The target is an HPr-rel-A system PqqD family peptide chaperone from a Planctomycetota bacterium.

Target sequence: MQSLKKRSDLLVEEIEDEVVIYDPRTHRVHHLNPMASIIWELFDVSVSPQEIVKEIVEALKTDSSTVEKDVQETLKHLQERGLLE

Starting antibody Fv, numbered sequentially along each chain: VH: EVQLVESGGGLVQPGGSLRLSCAASGFIIGGPWVHWVRQAPGKGLEWIGEISAIFRIINVHEKFKDRFTISVDKAKNSAYLQMNSLRAEDTAVYYCTRSGGGPGIPGDMDVWGQGTLVTVSS VL: DIQLTQSPSSLSASVGDRVTITCRASESVSFDDIDYLQWYQQKPGKAPKLLIYAADKLQSGVPSRFSGSGSGTDFTLTISSLQPEDFATYYCQQYNIGSTFGQGTKLEIK

Folding the sequences together gives this model.
Amino acid sequence: MQSLKKRSDLLVEEIEDEVVIYDPRTHRVHHLNPMASIIWELFDVSVSPQEIVKEIVEALKTDSSTVEKDVQETLKHLQERGLLE
Amino acid sequence: EVQLVESGGGLVQPGGSLRLSCAASGFIIGGPWVHWVRQAPGKGLEWIGEISAIFRIINVHEKFKDRFTISVDKAKNSAYLQMNSLRAEDTAVYYCTRSGGGPGIPGDMDVWGQGTLVTVSS
Amino acid sequence: DIQLTQSPSSLSASVGDRVTITCRASESVSFDDIDYLQWYQQKPGKAPKLLIYAADKLQSGVPSRFSGSGSGTDFTLTISSLQPEDFATYYCQQYNIGSTFGQGTKLEIK
């Protein structure tokens, strides 16, 4: 399954183009770098990791293999931190 | 139903300012790109600029950069065009439109508002 | 800016005619094998309506008599059998480097 959703109980803020997430279950703060922040926000409008890659490549007109790596790494990190359901 | 509705047009004197609003319904305005396009009476379409809340990009055509700014207010699900130092040649119908809200490619403006008329005359 | 020149600027045609409108870009509108070239229809007093995106892809809800072709710098919009509701002004638009519109092609009833 490649369809993932953000947890709805997270407290999310944006500071200087970066997303900062407070997880009330673990009391941890997660600071996403600029690319991870874009990926995080694309979960609100995209149906799959493949669509996220397409959106980034088309908007930034950058190398698709690099974006694919960044998306997969970010997804892995978000899952490992328990930020997706 | 997906809609964009412009408002804020009207009569303004040269040198004046006006803020146009673009209210979205049926989708979250912070997702897709929002564009502003104008059309002077009897003339063609002219692109003004764009904004993406997700990518944090604002591009305004060089012709307008020093007088016009574009913004989004996610809380009000609205985009804005701030126009300053208005001139007679700015008289036009102003449209907001979106791209990237459906299947397609960047720049494919698939939803347009009805337009709001700005008249700049002394 | 990429300049888009449409030909013709206006034309008269009859219902049932096949109509061809061209759009020439001053430089390529392609990036990563995608042509960032759209076609719009606009009727008097109305907002433009998207017909074709990415040079040759038909927008949902647009009749199949509309088609697009071309690549790089030279593009064509074709209406295979003109209907009364097709009398309008047509614009091409690029989004490879910023965005620009062609000057428009007015299609009138003969």

All structures and effects on binding described here are computed estimates, and none has been measured.

The first mutant changes light-chain Asn96 to Tyr in CDR-L3, where the parent makes a backbone hydrogen bond to target Lys61. Predicted affinity falls below that of the parent, which is retained. The mutant cannot be placed reliably on the target, and loss of a backbone bond would not be an obvious consequence of changing the side chain, so the cause remains open.

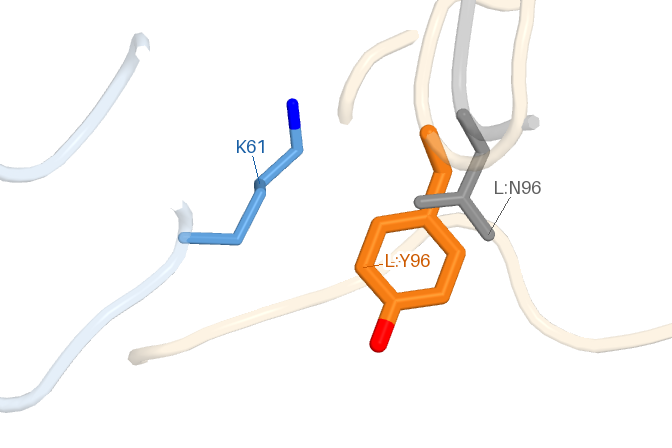
Light-chain Asn96 to Tyr beside target Lys61, with the old side chain in gray, the new in orange and the target in blue. Each close-up shows one of several predicted models, with close polar atoms joined by dashes; only those that persist from model to model count as bonds in the text.

Light-chain Phe31, in CDR-L1, rests against target Lys61 and is changed to Leu. Binding probably deteriorates sharply, and the substitution is discarded. No dependable complex emerges, but leucine may be a poor replacement for a flat ring lying along the lysine's aliphatic stem.

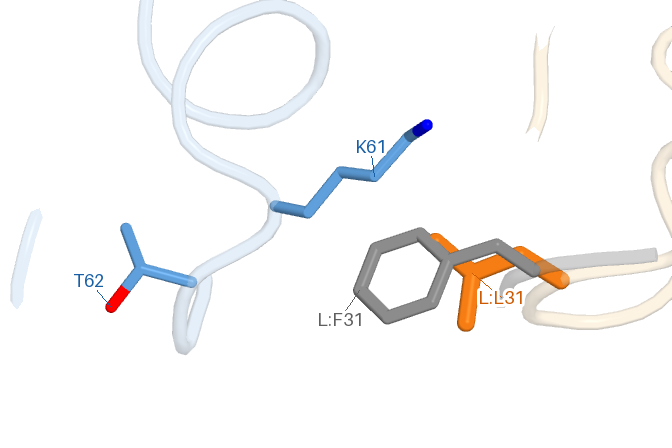
Light-chain Phe31 to Leu, overlaid on the parent's pose, near target Lys61 and Thr62.

The next substitution, light-chain Tyr36 to Trp, alters another CDR-L1 residue that lies against target Lys61. With Trp in place, the target is predicted to be engaged less well, so the parent stands. The binding mode is uncertain, although the larger indole may be hard to accommodate.

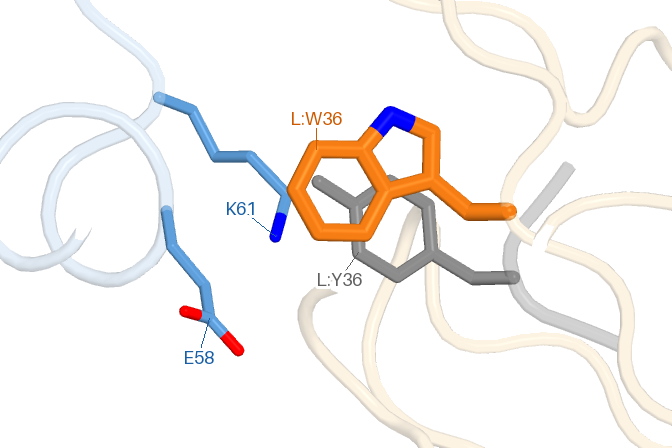
Light-chain Tyr36 to Trp near target Glu58 and Lys61.

One mutant combines heavy-chain Gly31 to Glu with heavy-chain Phe55 to Leu. Gly31, in CDR-H1, only grazes target Val45, whereas Phe55, in CDR-H2, covers a hydrophobic patch of target Ile38, Leu42, Ile56, Ala59 and Leu60. The pair is expected to make a much poorer binder and is dropped. No reliable pose is found. Adding negative charge near an acidic surface and shrinking a hydrophobic anchor could each be costly, but their effects cannot be separated.

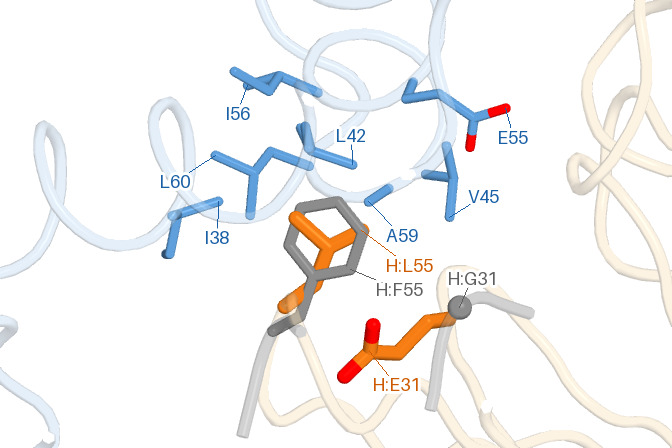
Heavy-chain Gly31 to Glu and Phe55 to Leu, with target Ile38, Leu42, Val45, Ile56, Ala59 and Leu60.

Heavy-chain Gly31, with its marginal contact to target Val45, is next changed to Arg alone. The change is predicted to help binding, and this mutant becomes the parent. Arg31 forms salt bridges with target Glu41 and Asp44, and also lies against Glu41 and hydrogen-bonds to its backbone. Elsewhere, heavy-chain Gly101 gains a backbone hydrogen bond to target Glu55, and light-chain Asp32 a hydrogen bond to target Ser64. Pairing with the acidic helix apparently outweighs the nearby positive charge of target Lys6.

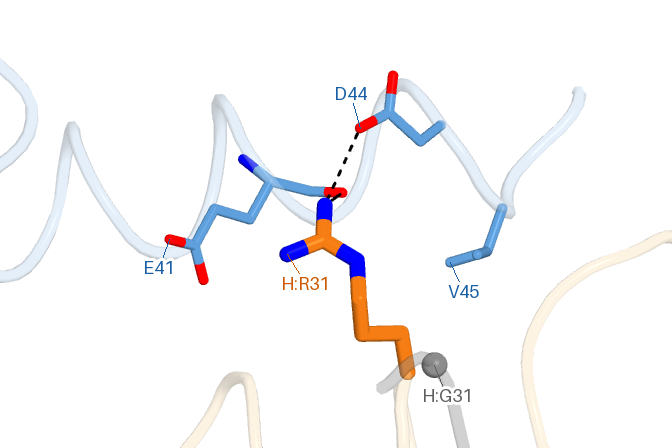
Heavy-chain Gly31 to Arg with target Glu41, Asp44 and Val45.

Heavy-chain Trp33 to Ile is then paired with heavy-chain Gly102 to Trp. In the parent, Trp33 of CDR-H1 contacts target Ala59, and Gly102 of CDR-H3 shares a backbone-to-backbone hydrogen bond with target Val45. In the prediction, the pair seems to hurt binding severely, and neither is kept. The complex is too uncertain to interpret: lost aromatic contact, crowding of the closely apposed backbones, or both may be responsible.

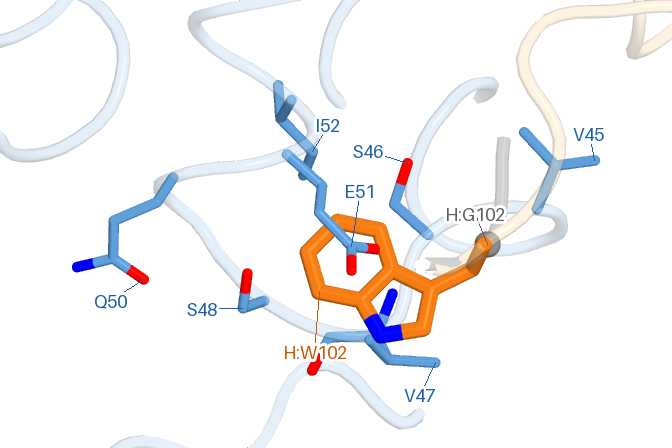
Heavy-chain Gly102 to Trp, overlaid on the parent's pose, near target Val45, Ser46, Val47 and Glu51.

The adjacent heavy-chain Gly101, whose backbone bonds to target Glu55, is changed to Tyr. Computed affinity stands above that of the parent, and Tyr101 is carried forward with Arg31. The new ring settles against target Val45 in place of the Glu55 bond, while heavy-chain Pro103 meets target Val47 and the backbone of heavy-chain Gly104 bonds to target Glu51. These additions plausibly seat CDR-H3 more firmly, offsetting the loss of the Arg31 bond to the Glu41 backbone and of the contact between light-chain Phe31 and target Lys61.

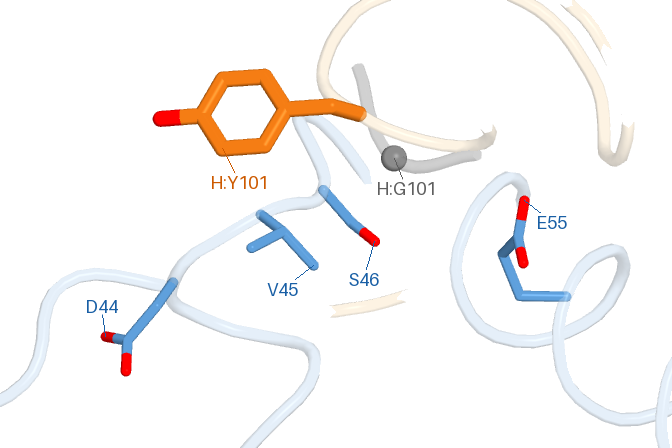
Heavy-chain Gly101 to Tyr with target Asp44, Val45, Ser46 and Glu55.

Heavy-chain Asp108, a CDR-H3 residue with no persistent target contact, is changed to Asn. For this mutant, binding probably weakens, and Asp is retained. Asn108 likewise stays clear of the target, but the bond from heavy-chain Gly104 to target Glu51 disappears, suggesting that the aspartate helps to shape the loop.

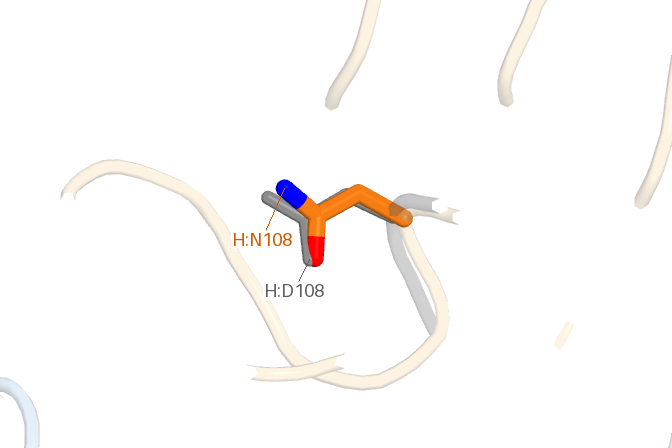
Heavy-chain Asp108 to Asn, with no target residue close enough to be drawn.

Light-chain Tyr36, which now lies against target Glu58, is changed to Phe. The target is predicted to be engaged far less well than by the parent, which is kept. Phe36 touches both Glu58 and Lys61, but the antibody shifts. Heavy-chain Arg56 and Pro106 and light-chain Phe31 gain contacts, while heavy-chain Pro32, Ile54 and Phe55 lose theirs with target Val45, Ile38 and Glu55, respectively. A polar tip may suit these charged surroundings better than a bare ring.

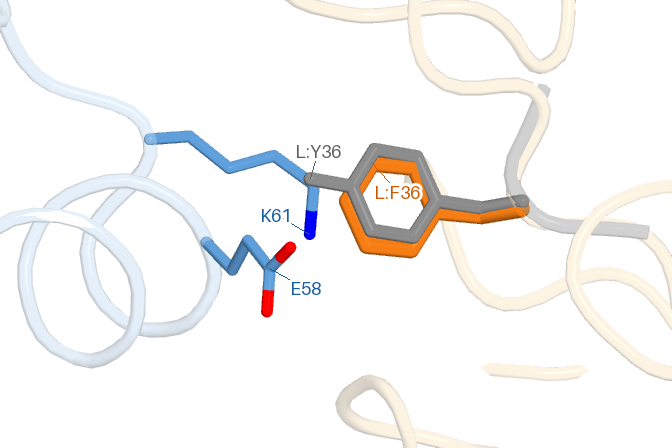
Light-chain Tyr36 to Phe, with the parent overlaid on the new pose, near target Glu58 and Lys61.

Heavy-chain Phe55, at this stage contacting target Ile38, Glu55, Ile56 and Ala59, is changed to Ile. The result is expected to be a poorer binder and is set aside. Ile55 reaches only Ala59, and the heavy-chain Gly104 bond to target Glu51 is lost. Heavy-chain Trp33 gains a hydrogen bond to target Glu55 and light-chain Phe31 returns to target Lys61, but these evidently do not compensate for a side chain that seems too short to span the patch.

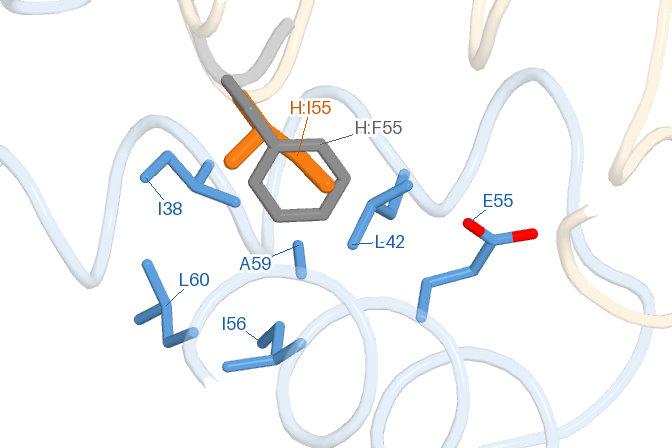
Heavy-chain Phe55 to Ile with target Ile38, Leu42, Glu55, Ile56, Ala59 and Leu60.

Another mutant changes heavy-chain Phe55 to Tyr, starting from the same contacts. The substitution is predicted to hurt binding greatly, so Phe remains. No trustworthy pose results, but the added hydroxyl may be crowded, or buried among nonpolar residues without a partner.

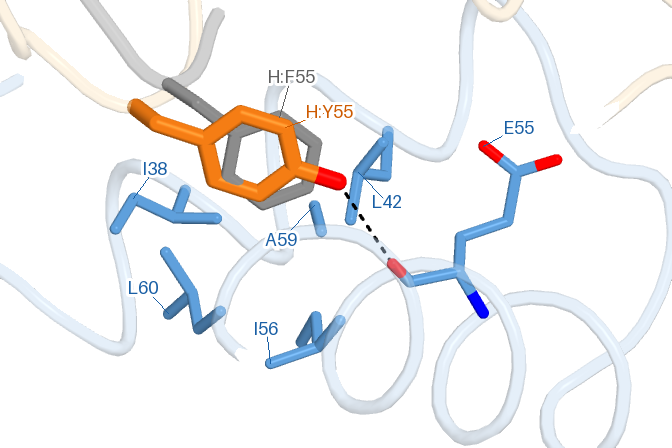
Heavy-chain Phe55 to Tyr with target Ile38, Leu42, Glu55, Ile56, Ala59 and Leu60.

Heavy-chain Pro103 to Tyr is combined with light-chain Tyr95 to Arg, replacing a CDR-H3 contact with target Val47 and a CDR-L3 contact with target Glu58. Modelled binding appears much weaker, and the parent is unchanged. Tyr103 still touches Val47, Arg95 forms a salt bridge with Glu58, and heavy-chain Phe55 and light-chain Phe31 gain contacts with target Leu42 and Lys61, respectively. The heavy-chain Gly104 bond to target Glu51 is lost, perhaps because the proline braced the loop, but the contacts hardly explain so large a decline.

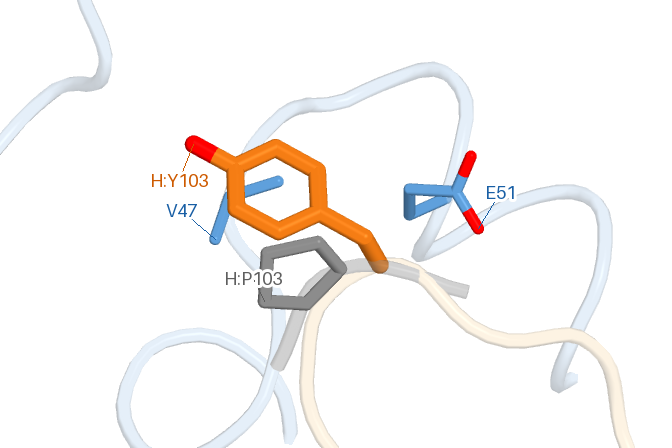
Heavy-chain Pro103 to Tyr near target Val47 and Glu51.

A further mutant joins heavy-chain Pro32 to Asp with light-chain Phe31 to Tyr. These CDR-H1 and CDR-L1 residues rest on target Val45 and Val57, respectively. Predicted affinity stands far below that of the parent, and both substitutions are rejected. The pose is unresolved. Each adds polarity at a hydrophobic contact, and either could be at fault.

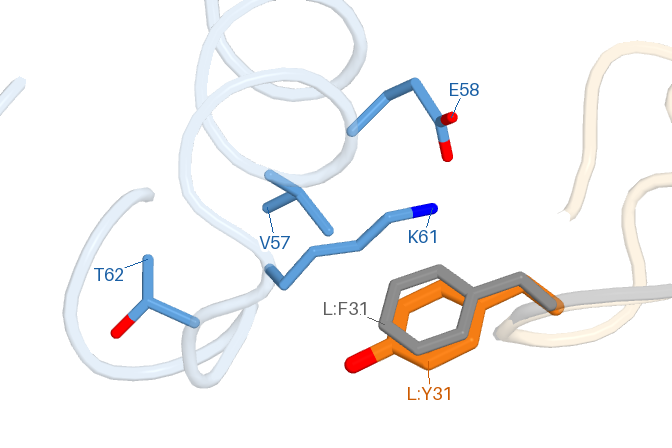
Light-chain Phe31 to Tyr, overlaid on the parent's pose, near target Val57, Glu58, Lys61 and Thr62.

Within CDR-H3, heavy-chain Gly102 to Asp accompanies heavy-chain Pro106 to Val. Gly102 makes the backbone bond with target Val45, and Pro106 lies across target Lys54, Glu55 and Glu58. Binding probably deteriorates greatly, and the parent is retained. With no reliable complex to inspect, repulsion from nearby target glutamates and altered loop geometry are both possible causes.

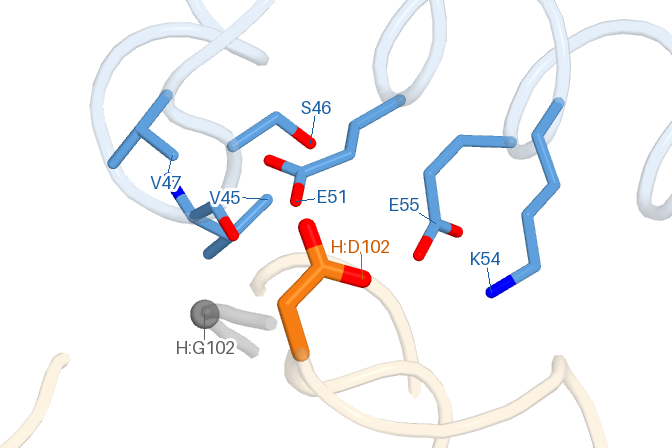
Heavy-chain Gly102 to Asp near target Val45, Val47, Glu51, Lys54 and Glu55.

Heavy-chain Ile54 to Thr is paired with light-chain Tyr36 to Lys. Ile54, in CDR-H2, contacts target Ile38, Glu41 and Leu42, while Tyr36 lies against target Glu58. With both in place, the target is predicted to be engaged better than by the parent, and the pair is adopted. Thr54 keeps the Ile38 and Leu42 contacts and hydrogen-bonds to Glu41. Lys36 lies along Glu58 and forms a salt bridge with it, despite the like charge of target Lys61. Heavy-chain Arg31 gains contact with target Val45, and heavy-chain Pro32 with target Leu42 and Glu55, although light-chain Asp32 loses its bond to target Ser64. Both substitutions give a glutamate a polar partner while preserving packing, a plausible benefit that cannot be assigned to either alone.

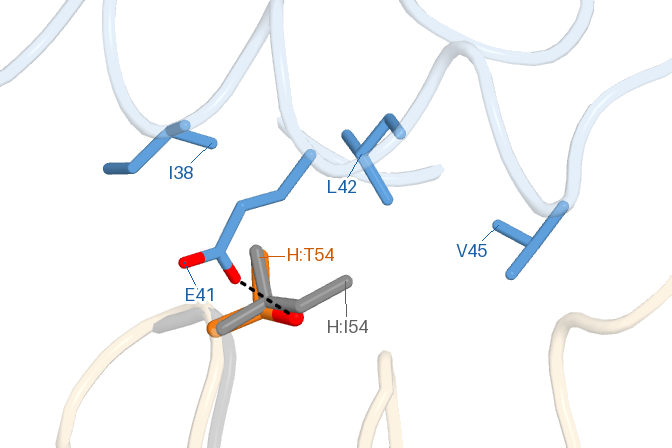
Heavy-chain Ile54 to Thr with target Ile38, Glu41, Leu42 and Val45.

This mutant is the best design overall, carrying heavy-chain Arg31, Thr54 and Tyr101 and light-chain Lys36. Its interface is modelled with confidence, and it is predicted to bind far better than the starting antibody.

Final sequence: VH: EVQLVESGGGLVQPGGSLRLSCAASGFIIGRPWVHWVRQAPGKGLEWIGEISATFRIINVHEKFKDRFTISVDKAKNSAYLQMNSLRAEDTAVYYCTRSGYGPGIPGDMDVWGQGTLVTVSS VL: DIQLTQSPSSLSASVGDRVTITCRASESVSFDDIDKLQWYQQKPGKAPKLLIYAADKLQSGVPSRFSGSGSGTDFTLTISSLQPEDFATYYCQQYNIGSTFGQGTKLEIK

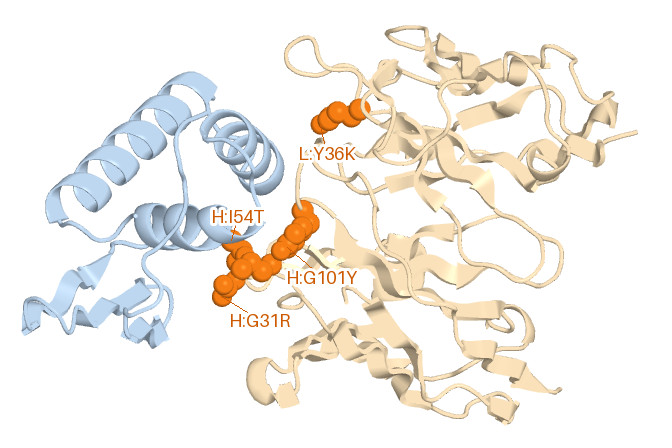
The final complex, with the target in pale blue, the antibody in pale orange and the substituted side chains as orange spheres.

The predictions favor a hydrophobic anchor surrounded by partners for the target's acidic residues. The patch around target Ile38, Ile56, Ala59 and Leu60 prefers Phe at heavy-chain 55 to either Ile or Tyr. Target Glu41 and Asp44 suit Arg at heavy-chain 31, and the combination of heavy-chain Thr54 and light-chain Lys36 serves Glu41 and Glu58. Heavy-chain Arg56 and framework Lys74 also pair with target Glu14, although neither was varied. Target Val45 welcomes Tyr at heavy-chain 101, while target Val57 is met by light-chain Phe31.

The predictions also favor preserving heavy-chain Asp108 and, less certainly because they were changed only in pairs, heavy-chain Pro32, Trp33, Gly102, Pro103 and Pro106. They argue against Leu at light-chain 31, Phe or Trp at light-chain 36 and Tyr at light-chain 96, and tentatively against new acidic side chains facing the target. A new salt bridge does not by itself ensure a predicted gain, and added interactions appear most useful when the existing packing and CDR-H3 backbone contacts largely survive.